# Mutations at the interface of a nanobody with a MoaD/ThiS family protein

The target is a MoaD/ThiS family protein: MNADNLDITLTRGPDNSATVQITVRLFGTARRAAGLTHLEIAAPARCSERQLARLIQSSIPSLVGPVIDIDTLRLKTSHTFNLNGVAFIDGEVELRSGDEILLFSSQAGG

The starting nanobody, numbered sequentially like the target, is: EVQLVESGGRLVRTGGSLRLSCAASGYTSSDNFAGWFRQAPGKEREVVAAIFWGGSAAWYADSVKGRFTISRDNAKNTVYLQMNSLKPEDTAVYYCARTGEDGDGFPSEAEYAYWGQGTQVTVSS

Structure prediction before any mutation:
């Protein structure tokens, strides 16, 4: 038993902020600046655009400047994230292991 | 060898609809972009729409948003442009294009490595 472990187990059990393993795919300027087609990262299952930008830049600092704004450390307006080639990310996203985050250019004025 | 062949361009009246097709041969990557461009007489070629071949993410020029739809059929290695509510300003030669392996198909024409020969769309008043 049992009761004396329940509080400790519940208190120290896995927290709800699971991490998942995702692939970031790089295209165009981002691919050229990184020298990589993709990378694997661990990310929170519930993840914001800002958190994605921070995770990516910590793995690939050369993206700061061309893709990530040097002052704000957020994704530049010239770029956007897309989930699995289907949904553009604006704000928070729910991720699962095996998901792909695609780093595309935005349609900024021509 | 990669070849792109557009079809479907013709004369239509204002308000009409038309679907363009672009069949590709020799091109098998699913991680690239496909795009439609157009060039009106005396103007620079411009992007109309682009789609990520590995999914459904698509981009449109402001002048065609809500009227044109880009789509793809992987089994036929074909990209489509459905054009509705056509205007005389849509008159142009329409080109399909595909990026190379490392290209980003939005918004830069320079990222596109393979081009079709074009199909004429004429919208009469």
């Amino acid at each position: 038993m049992n009761a004396d472990n329940l509080d400790i187990t519940l208190t120290r059990g896995p927290d709800n902020s699971a991490t998942v393993q995702i692939t970031v795919r790089l295209f165009g300027t981002a691919r050229r600046a990184a020298g990589l087609t993709h990378l694997e990262i661990a990310a929170p299952a519930r993840c914001s655009e800002r958190q994605l930008a921070r995770l990516i830049q910590s793995s690939i600092p050369s993206l700061v400047g061309p893709v990530i704004d040097i002052d704000t450390l957020r994704l530049k307006t010239s770029h956007t994230f897309n989930l699995n080639g289907v949904a553009f990310i604006d704000g928070e996203v729910e991720l699962r292991s095996g998901d792909e985050i695609l780093l595309f250019s935005s349609q900024a004025g021509g | 060898e990669v070849q792109l062949v557009e079809s479907g361009g013709r004369l239509v009246r204002t308000g009409g609809s038309l679907r363009l097709s672009c069949a590709a041969s020799g091109y098998t990557s699913s991680d690239n972009f496909a795009g439609w461009f157009r060039q009106a007489p005396g103007k620079e070629r411009e992007v109309v729409a682009a789609i990520f071949w590995g999914g459904s993410a698509a981009w449109y020029a402001d002048s065609v948003k809500g009227r044109f739809t880009i789509s793809r059929d992987n089994a036929k290695n074909t990209v489509y442009l459905q054009m509705n509510s056509l205007k005389p300003e849509d008159t142009a030669v329409y080109y399909c294009a595909r990026t190379g392996e490392d290209g980003d198909g939005f918004p830069s024409e320079a990222e596109y490595a393979y081009w079709g020969q074009g199909t004429q769309v004429t919208v009469s008043s």

All structures and effects described here come from computation, and none has been measured experimentally.

## The target's aromatic patch and its rim

The starting nanobody is the first template, the design on which variants are built until one improves on it. F33H/D102R changes binder F33 in CDR1, which rests against target F27 and F104, and binder D102 in CDR3, which touches target R31 and shares a backbone hydrogen bond with target G28. The variant is predicted to bind much worse and cannot be placed reliably on the target. Histidine may be too polar for the aromatic patch, and arginine may be repelled by target R31, but the two effects cannot be separated.

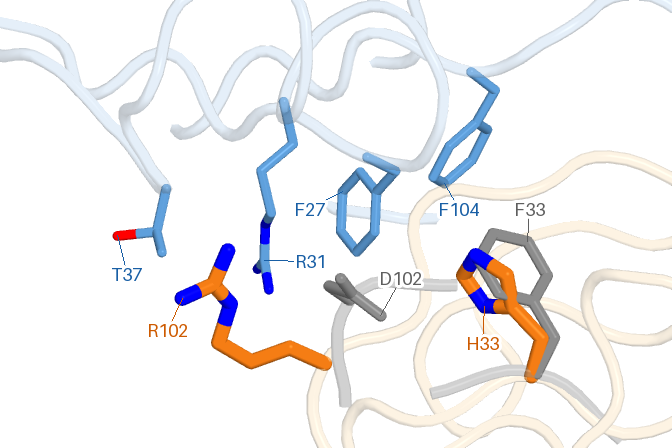
F33H/D102R laid onto the template's pose near target F27, R31 and F104, with old side chains in gray, new ones in orange and target residues in blue. Here and below, any dashes link polar atoms that lie close in one sampled model; the text follows the consensus of the predictions, so the two can differ.

A57P alters a CDR2 alanine that contacts target F88 and hydrogen-bonds, backbone to backbone, with target G85. Predicted binding is greatly reduced, and the model finds no dependable arrangement of the complex. Proline lacks an amide hydrogen and restricts the backbone, so it probably disrupts this pairing of main chains.

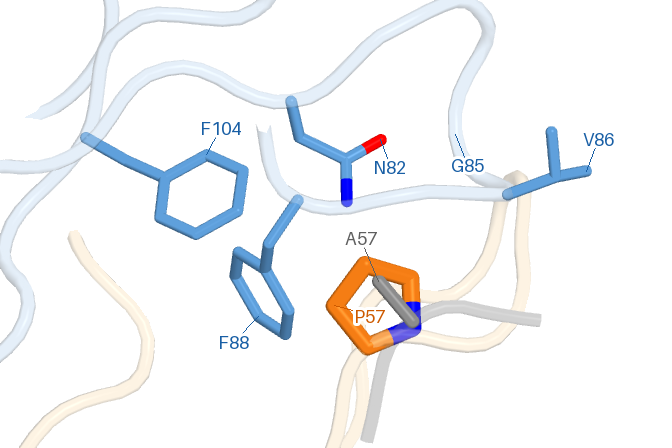
A57P beside target N82, G85, V86 and F88.

In W59T/E111H, the binder exchanges a tryptophan lying against target F88 and F104 and a glutamate that forms a salt bridge with target R32. This variant is expected to be a much weaker binder. Its contacts are uncertain, and the loss of aromatic surface, of the charge pair or of both could be responsible.

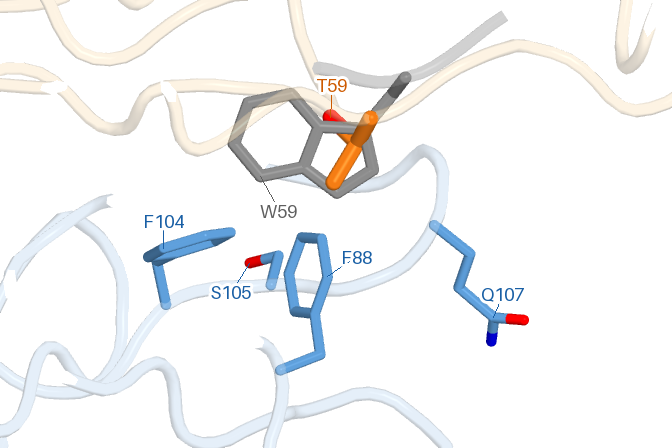
W59T with target F88, F104, S105 and Q107.

G103V adds a branched side chain to a CDR3 glycine that only grazes target F27 and G28. The mutation is predicted to destabilize the complex severely, leaving no well-defined binding mode. Since glycine contributes so little contact, its value likely lies in the loop conformation it permits.

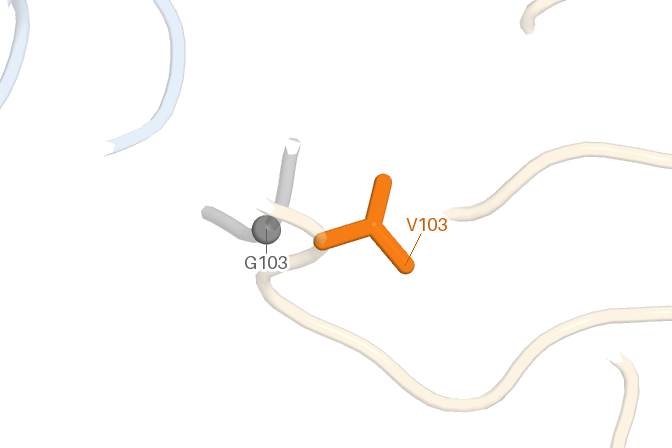
G103V, with no target residue close enough to be drawn.

F106P replaces a CDR3 phenylalanine that lies along target S106 and Q107. The variant is predicted to bind worse, and its position on the target is unresolved. Proline removes the aromatic ring and constrains the loop, either of which might explain the decline.

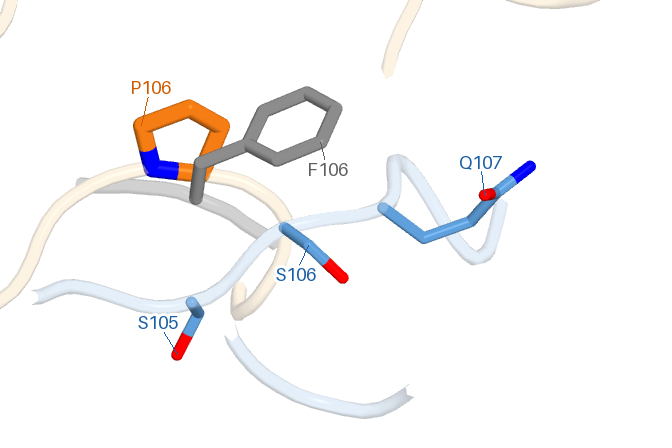
F106P next to target S105, S106 and Q107.

F33V/D104Y changes two binder residues that both touch target F27 and F104. Binder D104 also contacts target G28 and S105, hydrogen-bonding to the backbone and side chain of that serine. By the model, the variant is far less likely to bind. No trustworthy structure emerges, but valine plausibly covers less of the aromatic patch, while tyrosine may not fit where aspartate sits.

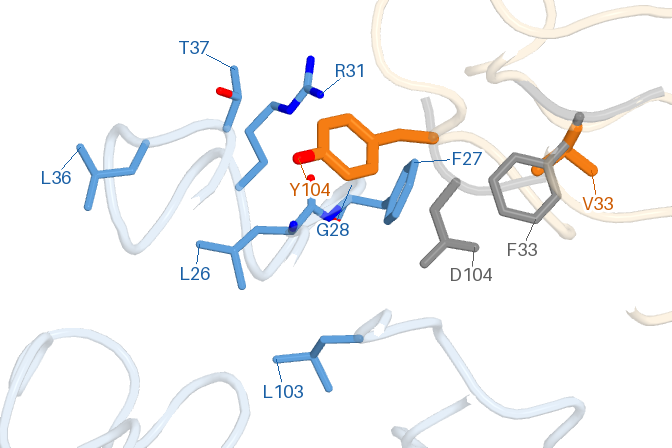
F33V/D104Y laid onto the template's pose, with target residues including F27, G28, R31 and L103.

F52I affects a CDR2 ring nestled among target F27, G85, L102 and F104. Predicted binding falls sharply, and the model cannot settle on a placement. Isoleucine is also hydrophobic, which suggests that this site needs the reach and flat shape of phenylalanine as well as its nonpolar character.

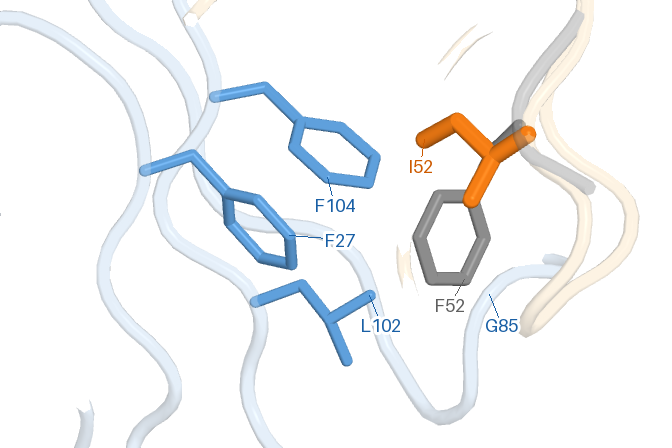
F52I laid onto the template's pose among target F27, G85, L102 and F104.

D31I/F33T replaces the binder aspartate that forms a salt bridge with target R25, along with the CDR1 ring that meets target F27 and F104. The result is expected to be a far weaker binder, with no reliable geometry. Loss of the ring is a plausible cause, in line with the other variants at binder position 33, although none of them removes it in isolation. The starting design remains the template.

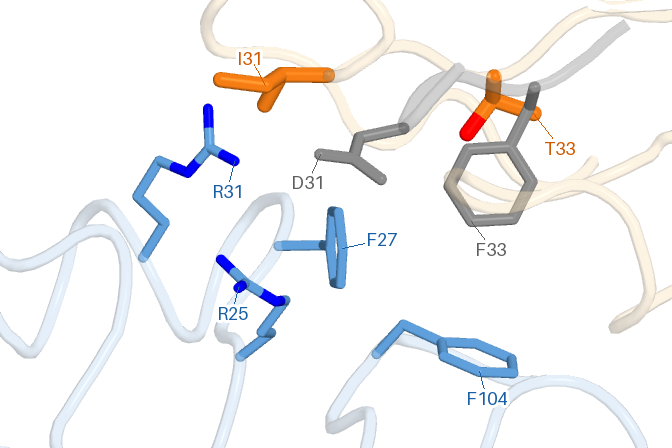
D31I/F33T with target R25, F27, R31 and F104.

## CDR3 beside target S105 to Q107

P107G/S108D changes a binder proline in faint contact with target S105 and S106, and a serine with no consistent partner on the target. This variant is predicted to bind much better and becomes the template. Binder G107 makes a backbone hydrogen bond to target Q107, which binder D108 brushes lightly. Nearby, binder F106 gives up its packing against target Q107 and settles against target F88 and F104. Greater backbone freedom may let that ring reach the aromatic patch, but neither mutation is tested alone, so the gain belongs to the pair.

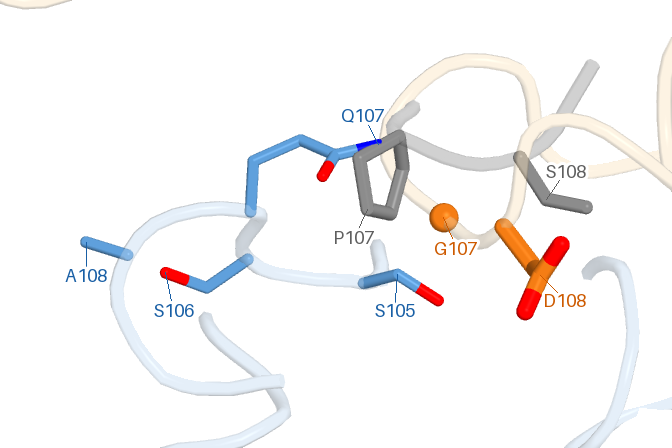
P107G/S108D alongside target S105, S106, Q107 and A108.

## CDR2 and the surface around target G85 and F88

G55Q puts a long polar side chain on a binder glycine that has only marginal contact with target G85. The mutation is predicted to destabilize the complex strongly, and the new contacts cannot be assigned. The CDR2 turn may require backbone angles that favor glycine, or it may lack room for glutamine.

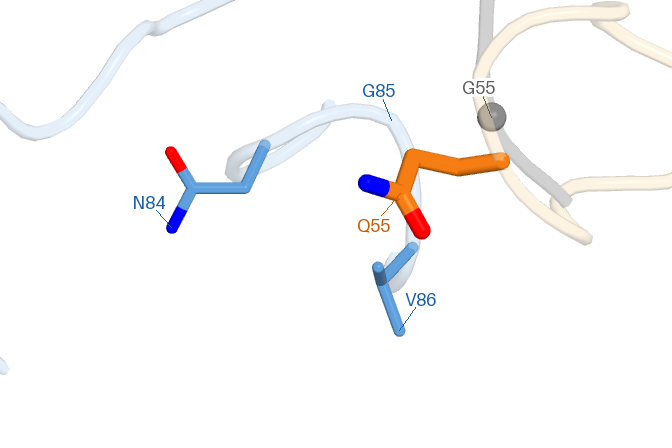
G55Q near target N84, G85 and V86.

W59R/D104E alters binder W59, which in this template leans on target Q107, and binder D104, which contacts target F27, F104 and S105. Predicted binding is reduced. Binder R59 reaches target F88, S106 and Q107, while E104 keeps the aspartate's contacts, including its hydrogen bonds to target S105. The contacts therefore do not explain the decline, and neither mutation can be singled out.

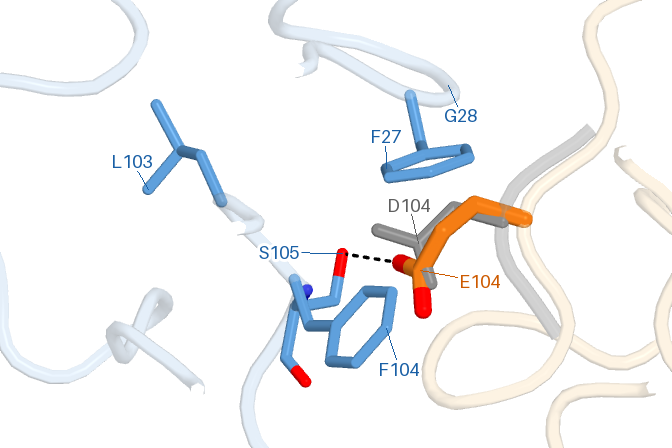
D104E with target F27, G28, F104 and S105.

S56A/A58I changes a binder serine whose backbone hydrogen-bonds with that of target G85, and an alanine at the edge of target F88. The variant is less likely to bind, by the model. Binder A56 retains the hydrogen bond and I58 still only skims target F88, but binder F52 loses its contact with target G85. The pair may shift CDR2 a little without adding useful packing.

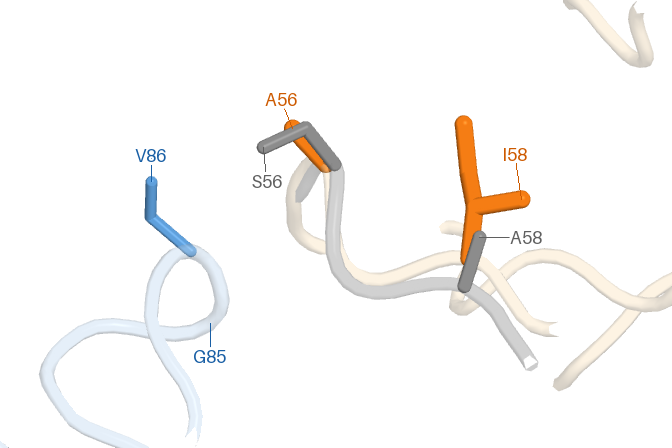
S56A/A58I beside target G85 and V86.

A57N places an amide side chain on the binder alanine that pairs with the backbone of target G85 and touches target F88. It is predicted to bind much worse. Binder N57 keeps both interactions and even adds a hydrogen bond to target N82, so the contacts offer no direct explanation. One possibility is that burying a larger polar group costs more than the new bond returns.

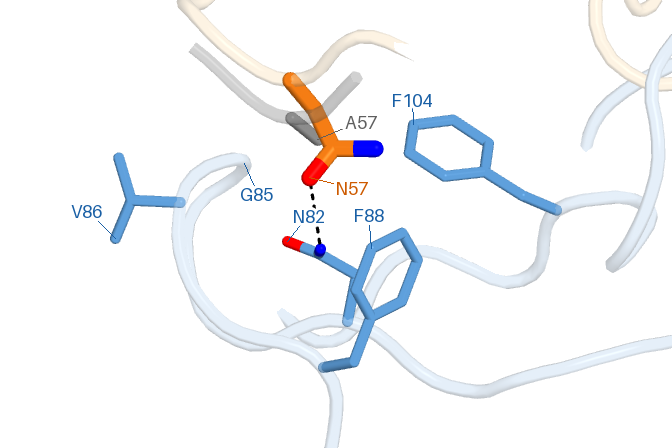
A57N among target N82, G85, V86 and F88.

## CDR3 between target G28 and S105

G103P substitutes proline for the binder glycine that lightly touches target F27 and G28. Predicted binding is greatly reduced. Binder P103 takes over the backbone hydrogen bond to target G28 from binder D102, and binder D104 gains contact with target G28 and hydrogen bonds to target T29. However, binder F33 and D104 both lose their packing against target F27. Together with G103V, this suggests that glycine allows a loop shape whose loss new polar contacts do not offset.

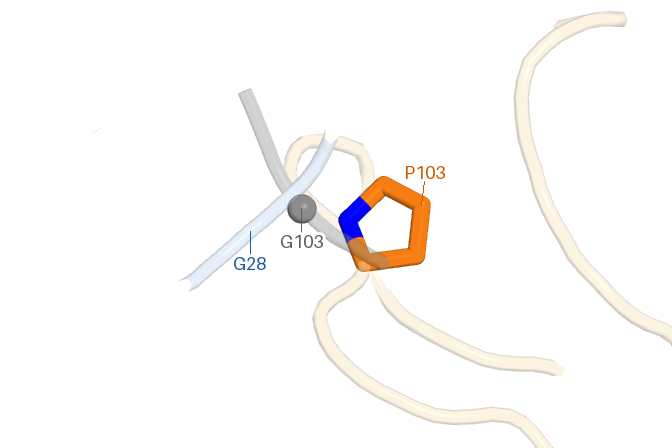
G103P next to target G28.

D104Y, this time alone, replaces the binder aspartate that sits against target F27 and F104 and hydrogen-bonds to target S105. The variant is expected to be a much weaker binder, and no credible complex is obtained. Despite its aromatic neighbors, this position appears to suit a compact hydrogen-bond acceptor better than a bulky ring.

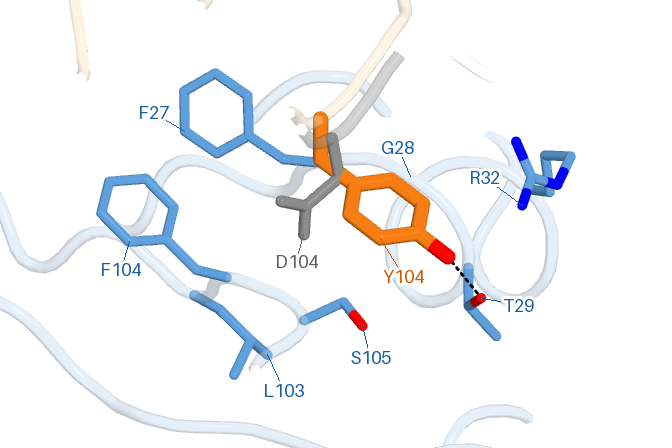
D104Y with target residues including F27, G28, F104 and S105.

D104T/F106Y changes the same aspartate along with binder F106, which contacts target F88, F104 and S105 and shares a backbone hydrogen bond with target Q107. The pair is predicted to destabilize the complex greatly, leaving the binding mode undefined. Threonine may fail to reproduce the carboxylate's bonds to target S105, and the tyrosine hydroxyl may be poorly accommodated among nonpolar rings. Their separate contributions are unknown.

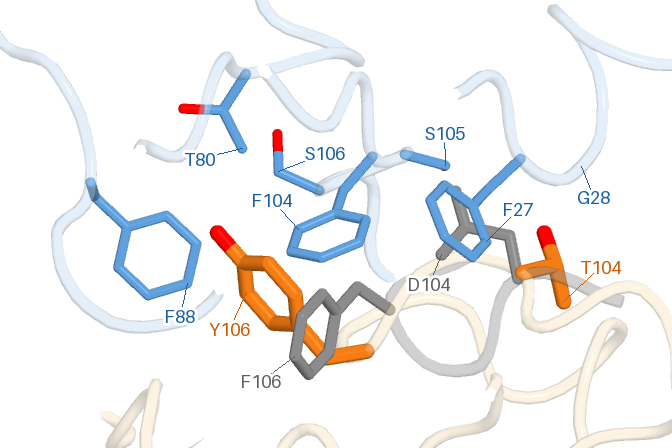
D104T/F106Y with target residues including F27, F88, F104 and S105.

## CDR1 facing target R25 and F27

F33Y adds a hydroxyl to the binder ring that lies against target F27 and F104. By the model, this variant is far less likely to bind, and its placement is uncertain. So large an effect from so small a change suggests a snug, nonpolar site, consistent with the variants carrying histidine, valine or threonine here.

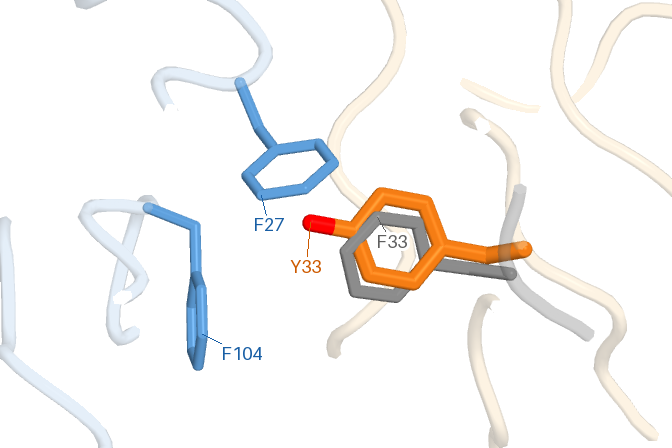
F33Y beside target F27 and F104.

D31S shortens and neutralizes the binder aspartate that pairs with target R25. Predicted binding is improved, and the mutation is carried forward. Binder S31 has no persistent contact with the target, but its neighbor N32 now rests against target F27, while binder F106 loses contact with target F88. The salt bridge thus appears dispensable, and releasing it may let CDR1 sit more favorably against the aromatic patch.

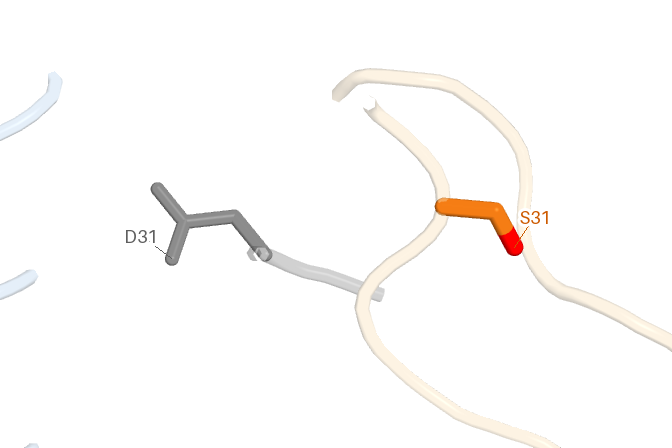
D31S, with the previous binder laid onto the new pose and no target residue close enough to be drawn.

## The interface as a whole

The best design overall carries D31S/P107G/S108D and is predicted to bind much better than the starting nanobody, with a confidently modelled interface.

Its sequence is: EVQLVESGGRLVRTGGSLRLSCAASGYTSSSNFAGWFRQAPGKEREVVAAIFWGGSAAWYADSVKGRFTISRDNAKNTVYLQMNSLKPEDTAVYYCARTGEDGDGFGDEAEYAYWGQGTQVTVSS

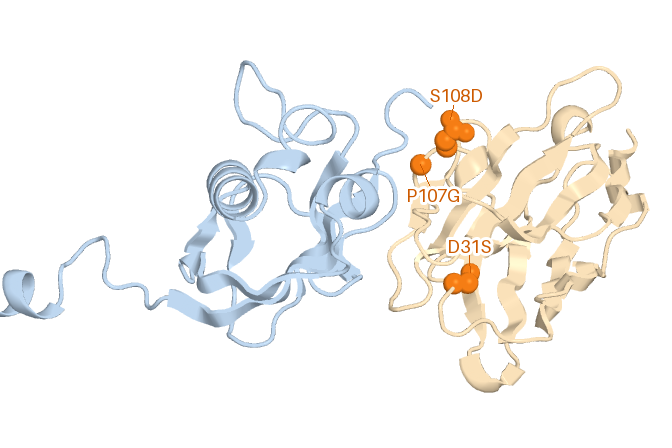
The final complex, with the target in pale blue, the binder in pale orange and the side chains that differ from the start as orange spheres.

The predictions favor a binder that covers target F27 and F104 with phenylalanine rings. Binder F33 and F52 contact both, and binder F106 joins them at target F104. The fit appears exacting, since neither tyrosine at binder position 33 nor isoleucine at 52 is tolerated. Binder W59, beside target Q107, is also best retained, although it is changed only in combination with other mutations.

Around this core, the model favors aspartate at binder position 104, hydrogen-bonded to target S105, and a small alanine at 57, where binder S56 and A57 pair with the backbone of target G85. Acidic binder residues E101, D102 and E111 meet target R31 and R32, but their individual importance is not established. At binder position 31, serine is preferred to aspartate even at the cost of a salt bridge.

Finally, the predictions favor glycine at binder positions 55 and 103, and G107 together with D108. They argue against proline at binder positions 57, 103 and 106, a bulky ring at 104, and added hydrogen bonds that come at the expense of packing against the target's aromatic patch.